# Reshaping a minibinder against a Salmo trutta CARD domain-containing protein

The surface covered by the binder was a mostly helical face of a CARD domain-containing protein from Salmo trutta, formed by stretches near both ends of the target sequence. All structures and binding outcomes here were computed, and none came from an assay.

Target sequence: LQQQNHVQEQSALEYITNGRRRLIGRLQNLPLIVENLFQRKVLHEEEVSKIQAEVDRFDQTRKILDWVSAKGEAACYELLMILDITRKRTLDDADLQQWITFYPDILLSFRLALICWHCAF

Starting binder, 91 residues: NTALVLRLMDIFFRIVAAPEESKDPEREARRLMDEFREQFEQLPKPYQEIMIHMLRQHTEEARQKMAGSPVLQRILDRFEELLDELERELN

Co-folded model of the target and the binder:
Amino acid sequence: LQQQNHVQEQSALEYITNGRRRLIGRLQNLPLIVENLFQRKVLHEEEVSKIQAEVDRFDQTRKILDWVSAKGEAACYELLMILDITRKRTLDDADLQQWITFYPDILLSFRLALICWHCAF
Amino acid sequence: NTALVLRLMDIFFRIVAAPEESKDPEREARRLMDEFREQFEQLPKPYQEIMIHMLRQHTEEARQKMAGSPVLQRILDRFEELLDELERELN
């Protein structure tokens, strides 16, 4: 049962929600994160502009997390993948880097699928 | 669930390859789409949401890379209709 709780948040939304306090104030290179979310079509032009208008880095992070969580599972998945791929530039904390590597099976499944797609196409 | 995700991706690869690999690409694509639907229903709902999202992006990438294939464009139109239907069933 406890093992189930540690391993099985099979939901990207739940993983982001549980990690929210860990992320606020500790993410680096928010422009890179936002640009990747835009390129992946998670965020639209207007949403990017509203995030960029926030002066406070903590408020920018909160807005990113709130918008992404509100968009659902796929958006949360994209954020986690972006953080994992960019972790050398966005996750300046060893605890955060470790946190991103223990993501649920759902992320591993789609990370492998993404790799296969890029290799084939 | 990783195996199922990868199997669904393989079905998608075969759909995209149908114009080059099949004598009747649209019929083959329809057959593969039926298979896709059957296996897609086995995914838990969070996986279904991510799969639809990812395949919409891959469909757009395929459209751009293969813009010179009208047959593929029609097949991808049908696949997007399937994705729309599956997404409605989620909600």
């Amino acid at each position: 049962l406890q093992q189930q709780n540690h391993v099985q948040e099979q939901s990207a939304l739940e993983y982001i929600t549980n990690g929210r306090r860990r992320l606020i104030g500790r993410l680096q290179n928010l422009p890179l994160i936002v640009e990747n979310l835009f390129q992946r079509k998670v965020l639209h032009e207007e949403e990017v502009s509203k995030i960029q208008a926030e002066v406070d880095r903590f408020d920018q992070t909160r807005k990113i997390l709130d918008w992404v969580s509100a968009k659902g599972e796929a958006a949360c998945y994209e954020l986690l993948m972006i953080l994992d791929i960019t972790r050398k530039r966005t996750l300046d904390d060893a605890d955060l880097q470790q946190w991103i590597t223990f993501y649920p099976d759902i992320l591993l499944s789609f990370r492998l699928a993404l790799i296969c797609w890029h290799c084939a196409f | 669930n990783t195996a199922l995700v990868l199997r669904l991706m393989d079905i998608f690869f075969r759909i995209v390859a149908a114009p080059e690999e099949s004598k009747d690409p649209e019929r083959e694509a329809r057959r593969l789409m039926d298979e896709f639907r059957e296996q897609f229903e086995q995914l838990p709902k969070p996986y279904q949401e991510i799969m639809i999202h990812m395949l919409r992006q891959h469909t757009e990438e395929a459209r751009q890379k293969m813009a010179g294939s009208p047959v593929l464009q029609r097949i991808l139109d049908r696949f997007e209709e399937l994705l729309d239907e599956l997404e409605r069933e989620l909600n």

Every replacement was made in the binder, and each mutant was built on the running best and compared with it.

## Phe13Val and Ile50Met

Phe13 in helix 1 and Ile50 in helix 3 had no assignable contacts, because the starting binder could not be placed reliably on the target. With both replacements, predicted affinity was gained, and the mutant became the running best. Val13 lay against the target's Trp117 and Ala120, and Met50 against its Glu14, Ile106 and Phe110. Either change could have helped the binder settle.

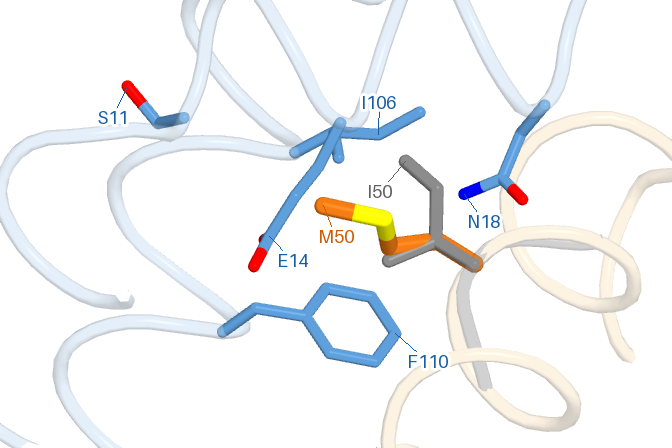
Ile50Met near target Ser11, Glu14, Asn18, Ile106 and Phe110, with the old binder overlaid on the new pose, the old side chain gray, the new one orange and target residues blue. These views use one predicted model apiece and draw its polar contacts as dashes; the text counts only contacts that most of the models share.

## His58Leu

His58, in helix 3, rested on the target's Trp117 and hydrogen-bonded to it. His58Leu left the design a stronger predicted binder and was kept. Leucine touched both Trp117 and Leu114 of the target, and binder Met54 also reached Leu114. Broader nonpolar contact probably outweighed the lost hydrogen bond.

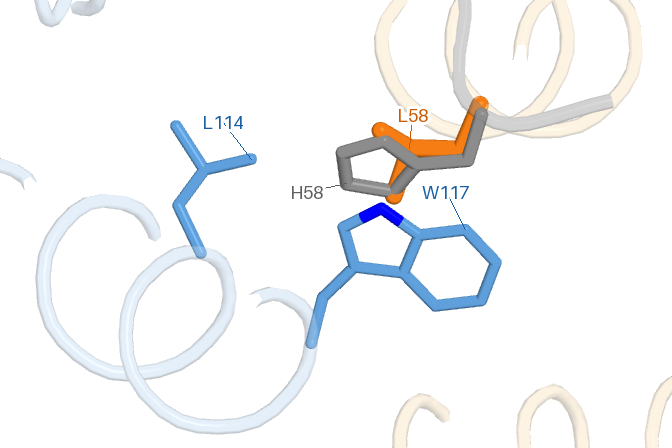
His58Leu beside target Leu114 and Trp117.

## Met50Ile

Met50 spanned the target's Ser11, Glu14, Tyr15, Ile106 and Phe110. Carrying Met50Ile, the modelled complex appeared less stable than the running best, so methionine stayed. Isoleucine retained target Ile106 and Phe110 but traded the others for Glu73 and Tyr77, while binder Pro46 left target Trp99 and Phe102. The shorter, branched side chain seemed unable to bridge the same surfaces.

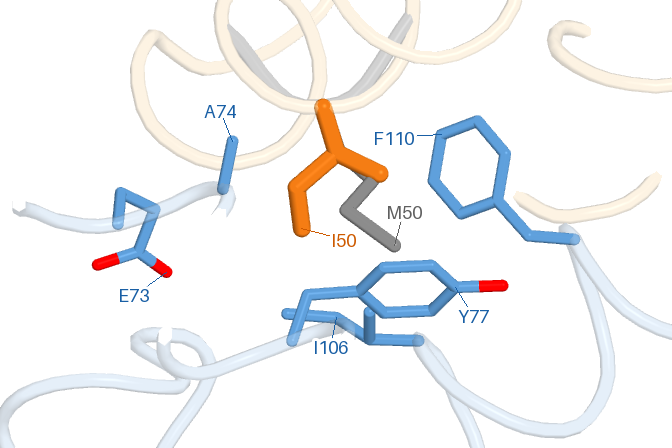
Met50Ile near target Glu73, Ala74, Tyr77, Ile106 and Phe110, with the old binder overlaid on the new pose.

## Pro44Ala

Pro44, in the loop before helix 3, leaned on the target's Phe102. After Pro44Ala, the modelled interface was plausibly as stable as before, and the running best stood. Alanine made the same contact, suggesting that the proline ring was dispensable, although binder His53 lost touch with target Asn18.

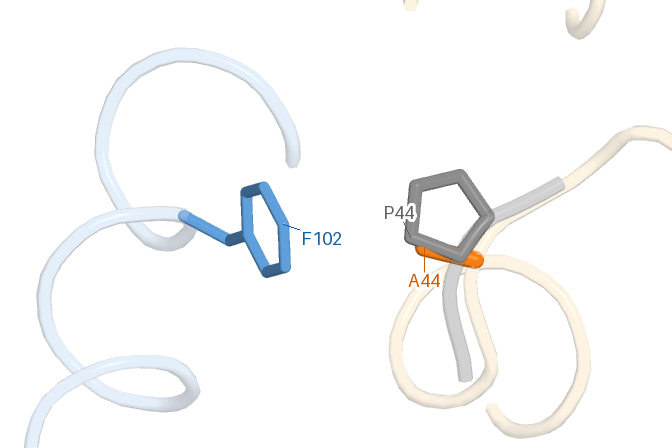
Pro44Ala beside target Phe102.

## Phe12Arg, Pro46Gly, Glu49Leu and Leu58Met

Phe12 touched the target's Trp117, Pro46 its Trp99 and Phe102, and Leu58 its Leu114 and Trp117. Glu49 lay against target Asn18 and formed a salt bridge with Arg22. The predicted verdict was greatly reduced binding, and the mutant was dropped. No dependable pose remained. Losing an aromatic ring, a rigid proline or the charge pair could each have contributed.

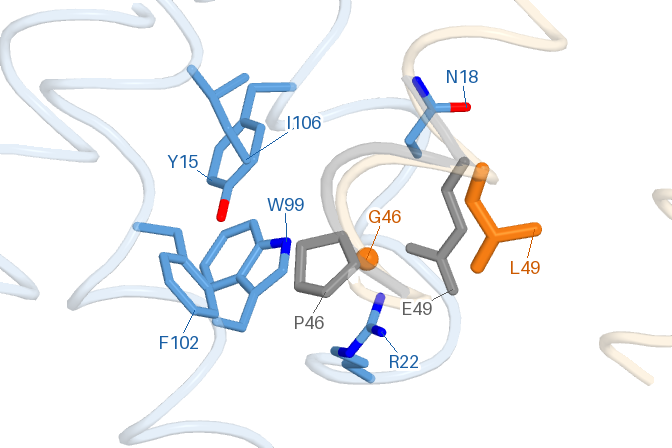
Pro46Gly and Glu49Leu overlaid on the earlier pose, near target Tyr15, Asn18, Arg22, Trp99, Phe102 and Ile106.

## Val13Thr, Tyr47Arg, Glu49Ala and Leu58Ala

Tyr47, in helix 3, sat against the target's Phe102 and Ile106 and hydrogen-bonded to its Asp105. Val13 and Leu58 flanked target Trp117, and Glu49 paired with target Arg22. These replacements sharply weakened predicted binding and were discarded. The binder's placement became uncertain, perhaps because nonpolar contact and the salt bridge were removed together.

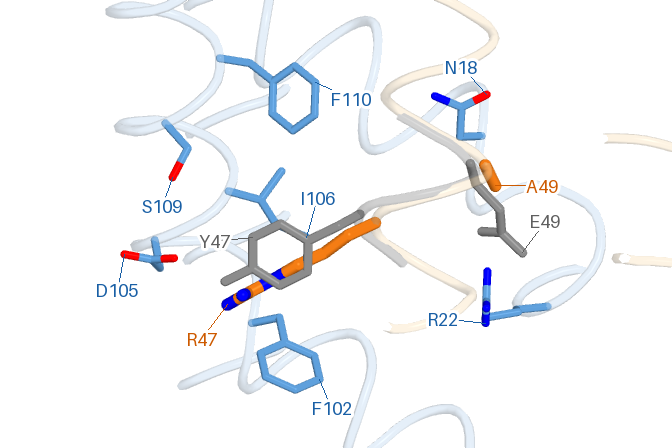
Tyr47Arg and Glu49Ala overlaid on the earlier pose, near target Asn18, Arg22, Phe102, Asp105 and Ile106.

## Phe12Lys

Phe12, in helix 1, had the target's Trp117 as its only partner. As a result of Phe12Lys, much predicted affinity was lost, and phenylalanine was retained. This change alone left the binder without a credible pose. A flexible, charged lysine probably could not stand in for the ring, whether against the tryptophan or within the binder's own fold.

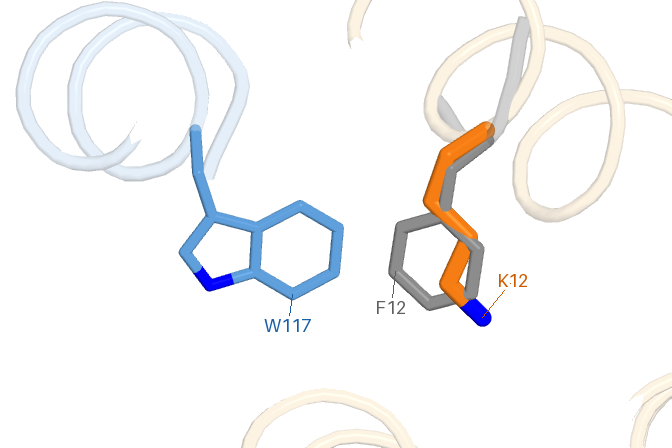
Phe12Lys overlaid on the earlier pose, beside target Trp117.

## Met9Val, Phe12Ile, Met50Arg and Gln57Glu

Met9, in helix 1, touched the target's Ala113 and Trp117, and Phe12 shared that tryptophan. Met50 bridged target Tyr15, Ile106 and Phe110, among others, while Gln57 grazed target Glu14. The replacements left a far weaker predicted binder, which was set aside. It had no reliable placement. Smaller side chains at 9 and 12 and a charge at 50 were all plausible causes.

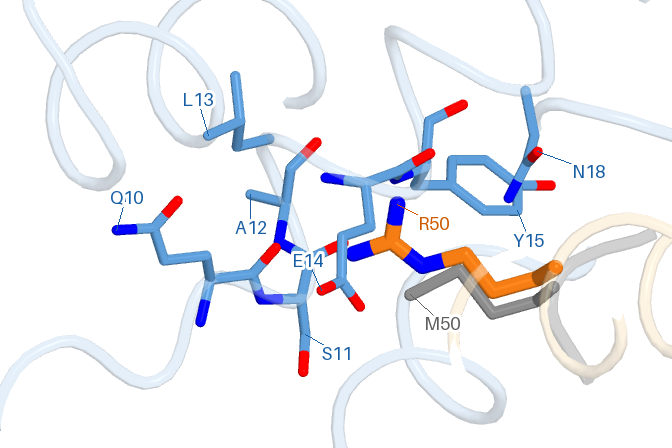
Met50Arg overlaid on the earlier pose, near target Ser11, Glu14, Tyr15 and Asn18.

## Leu8Val and Val13Met

Leu8, in helix 1, made no lasting contact with the target, whereas Val13 touched its Trp117 and Ala120. Carrying both replacements, the modelled complex appeared more stable, and it became the running best. Met13 lay against target Cys116 and Trp117, while Val8 stayed clear of the interface. Methionine's reach was the likelier explanation, though neither change was tried alone.

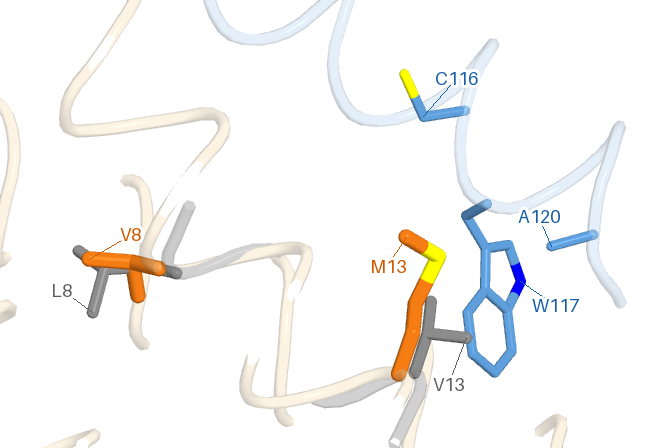
Val13Met and Leu8Val, with target Cys116, Trp117 and Ala120.

## Met50Ile alongside Val8 and Met13

In this background, Met50 touched the target's Glu14, Tyr15, Ile106 and Phe110. After Met50Ile, the modelled interface was plausibly less stable, and the replacement was not kept. The binder shifted, with Ile50 again meeting target Glu73 and Tyr77 and binder Met9 leaving target Trp117. The repeat suggested that position 50 helped set the whole binder's orientation.

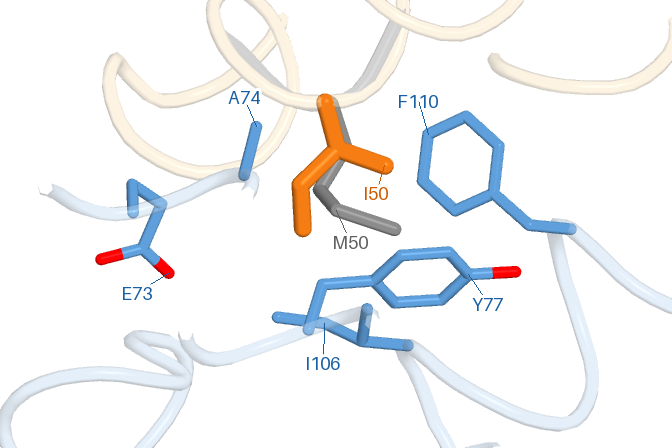
Met50Ile near target Glu73, Ala74, Tyr77, Ile106 and Phe110, with the old binder overlaid on the new pose.

## Met9Pro and Phe12Leu

Met9 and Phe12 both rested on the target's Trp117, and Met9 also on its Ala113. The computed verdict was severely reduced binding, so the running best was unchanged. No convincing pose emerged. Proline may have distorted helix 1, and leucine may have filled the ring's place poorly, but the effects could not be separated.

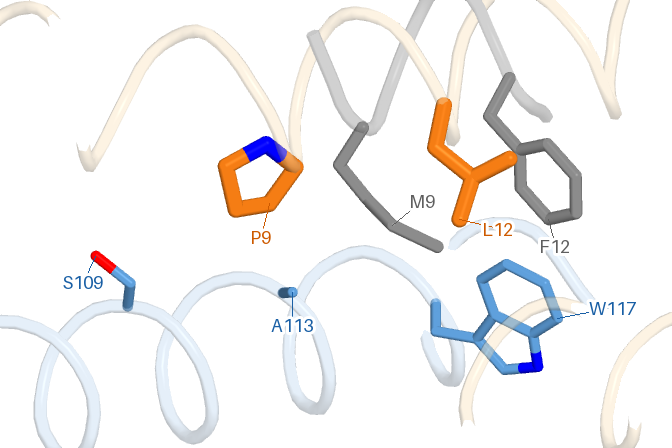
Met9Pro and Phe12Leu near target Ser109, Ala113 and Trp117.

## Lys45Leu

Lys45, at the start of helix 3, only brushed the target's Arg22. Lys45Leu strengthened predicted binding and was carried forward. Leucine had no persistent target partner, so the contacts did not explain the gain. Removing a positive charge near the arginine may have helped.

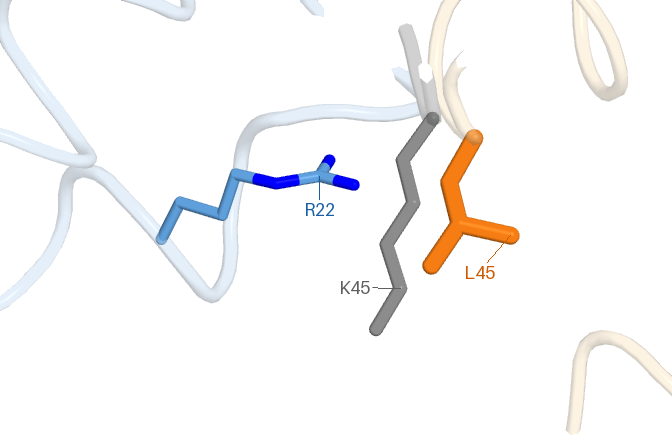
Lys45Leu near target Arg22.

## Gln57Pro

Gln57, midway along helix 3, now lay against the target's Val7. As a result of Gln57Pro, predicted affinity was lost, and glutamine stayed. Proline held no contact with the target, and binder Pro46 left target Tyr15. New hydrogen bonds, from binder Thr2 to target Asp105 and binder His53 to target Glu14, did not compensate, perhaps because proline strained the helix.

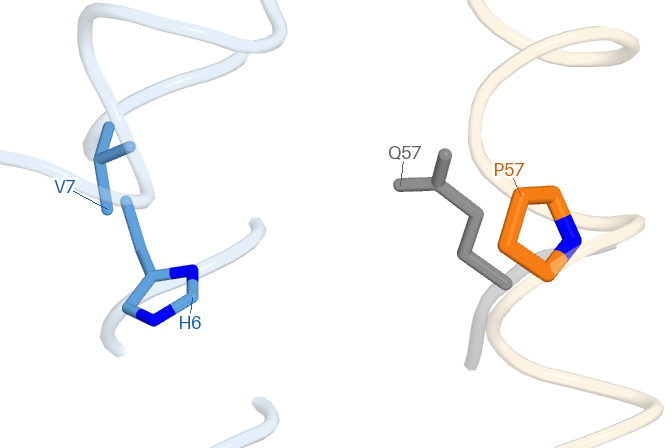
Gln57Pro near target His6 and Val7.

## Met9Ile

Met9 touched the target's Ala113 and Trp117. Met9Ile left the design about equally good as a predicted binder, and it was not adopted. Isoleucine retained only Ala113, suggesting that this position's contact with the tryptophan mattered little while other binder residues covered it.

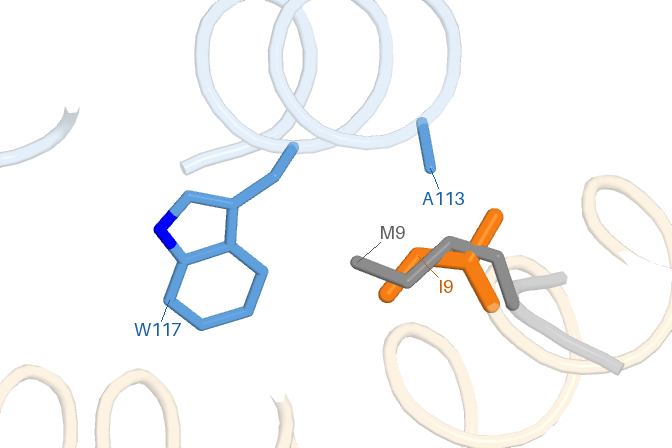
Met9Ile near target Ala113 and Trp117.

## Tyr47Lys

Tyr47 lay across the target's Phe102, Asp105 and Ile106, with a hydrogen bond to Asp105. Carrying Tyr47Lys, the modelled complex appeared far less stable than the running best, and tyrosine was kept. The binder could no longer be positioned with confidence. Although lysine could in principle pair with the aspartate, it lacked the broad ring that probably suited the nonpolar neighbors.

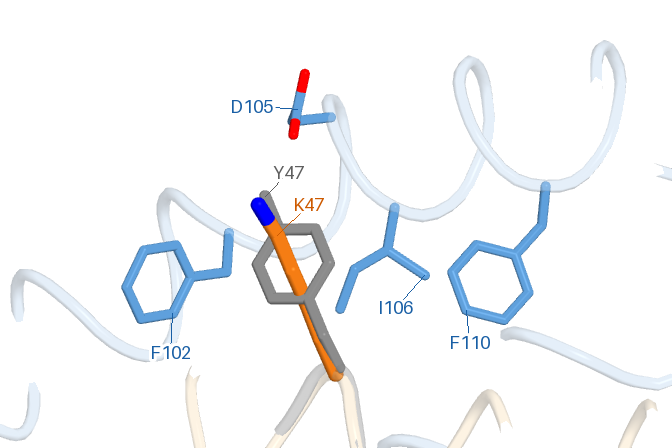
Tyr47Lys overlaid on the earlier pose, near target Phe102, Asp105, Ile106 and Phe110.

## Asn1Asp, Leu6Met, Met9Val and Glu61Lys

Asn1 skimmed the target's Asp105, Leu6 touched its Leu112 and Ala113, and Met9 its Ala113 and Trp117. Glu61, in helix 3, rested on that tryptophan and hydrogen-bonded to it. The modelled interface after these replacements was plausibly much less stable, and none was kept. The pose became indeterminate. Lysine could not accept the tryptophan's hydrogen bond, which was one possible cause among several.

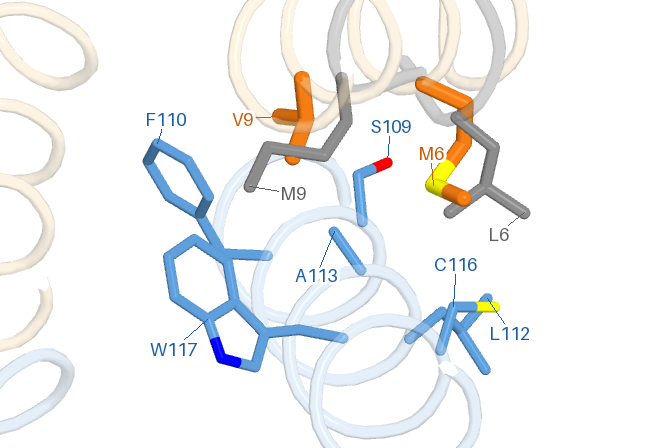
Leu6Met and Met9Val near target Ser109, Phe110, Leu112, Ala113, Cys116 and Trp117.

## Glu41Arg and Met50Ile

Glu41, in helix 2, had no regular target partner, while Met50 spanned the target's Ser11, Glu14, Tyr15, Ile106 and Phe110. The predicted verdict was much reduced binding, and the mutant was dropped. Arg41 stayed off the target, but the binder moved, and Ile50 once more met target Glu73 and Tyr77. This matched the earlier isoleucine mutants, making position 50 the likelier cause.

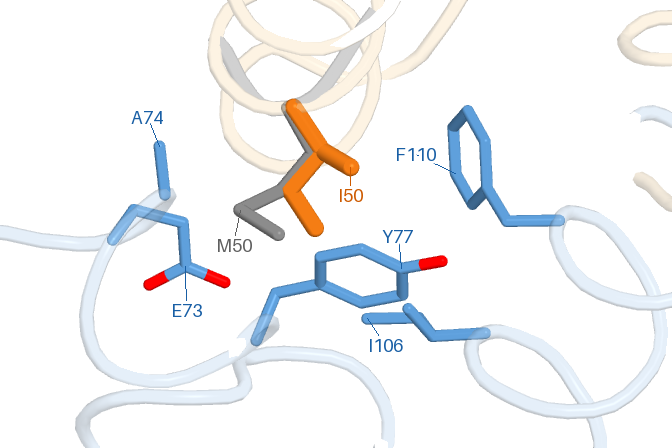
Met50Ile near target Glu73, Ala74, Tyr77, Ile106 and Phe110, with the old binder overlaid on the new pose.

## Glu41Arg, Leu55Asp, Glu61Asp and Ala67Pro

Of these residues, only Glu61 consistently touched the target, lying against Trp117 and hydrogen-bonding to it. Together the replacements strengthened predicted binding, and all were kept. Asp61 preserved the hydrogen bond and met target Val7, while the other new residues stayed off the interface. Binder Thr2, Met13 and Met54 gained target Asp105, Phe121 and Ala113, respectively, though some contacts were lost, including that of binder Pro44 with target Phe102. The shorter acid may have allowed a closer fit, but its effect was not isolated.

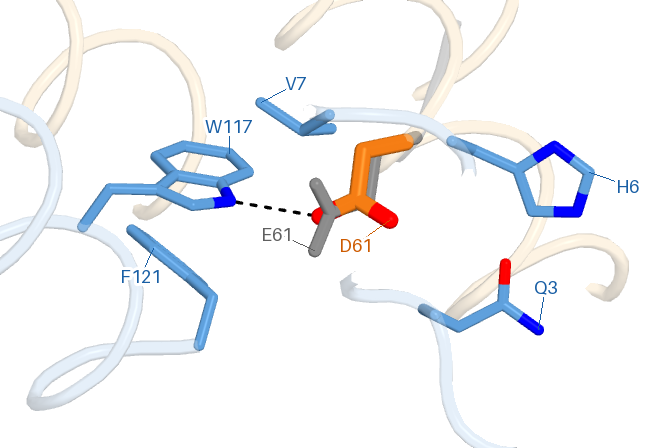
Glu61Asp near target Gln3, His6, Val7, Trp117 and Phe121.

## The overall best design

That last mutant was the best overall, with a confidently modelled interface and far better predicted binding than the start. Its net replacements were Leu8Val, Phe13Met, Glu41Arg, Lys45Leu, Ile50Met, Leu55Asp, His58Leu, Glu61Asp and Ala67Pro.

Final binder: NTALVLRVMDIFMRIVAAPEESKDPEREARRLMDEFREQFRQLPLPYQEMMIHMDRQLTEDARQKMPGSPVLQRILDRFEELLDELERELN

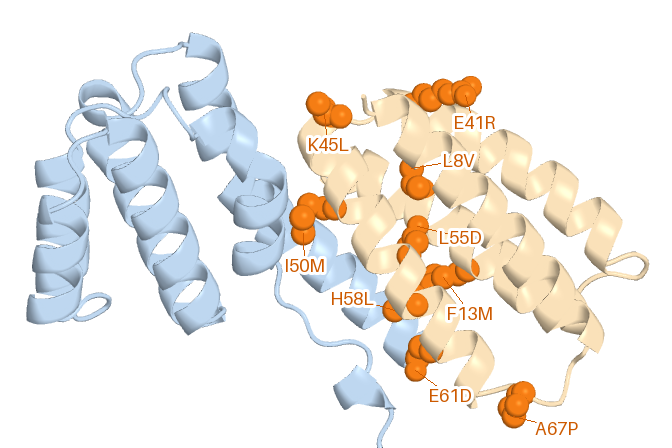
The final complex, with the target pale blue, the binder pale orange and side chains that differ from the start as orange spheres.

## What the predictions favor against this target

The predictions favored surrounding the target's Trp117 with nonpolar side chains from binder helices 1 and 3. Phenylalanine at 12 and leucine at 58 had support from single replacements, while methionine at 13 and a hydrogen-bonding aspartate at 61 arrived with other changes. Binder position 9, over target Ala113, accepted methionine or isoleucine.

Around the target's Phe102, Ile106 and Phe110, the models favored tyrosine at binder position 47, bonded to target Asp105, and a long, unbranched methionine at 50 that also reached target Glu14 and Tyr15. Binder Pro46 on target Trp99 and the salt bridge from binder Glu49 to target Arg22 persisted, although neither was tested alone. At the binder's rim, position 44 tolerated alanine, and 45 did better with leucine than lysine.

The clearest things to avoid in the binder, by these predictions, were lysine in place of the rings at 12 or 47, isoleucine at 50, and proline within helix 3 at 57.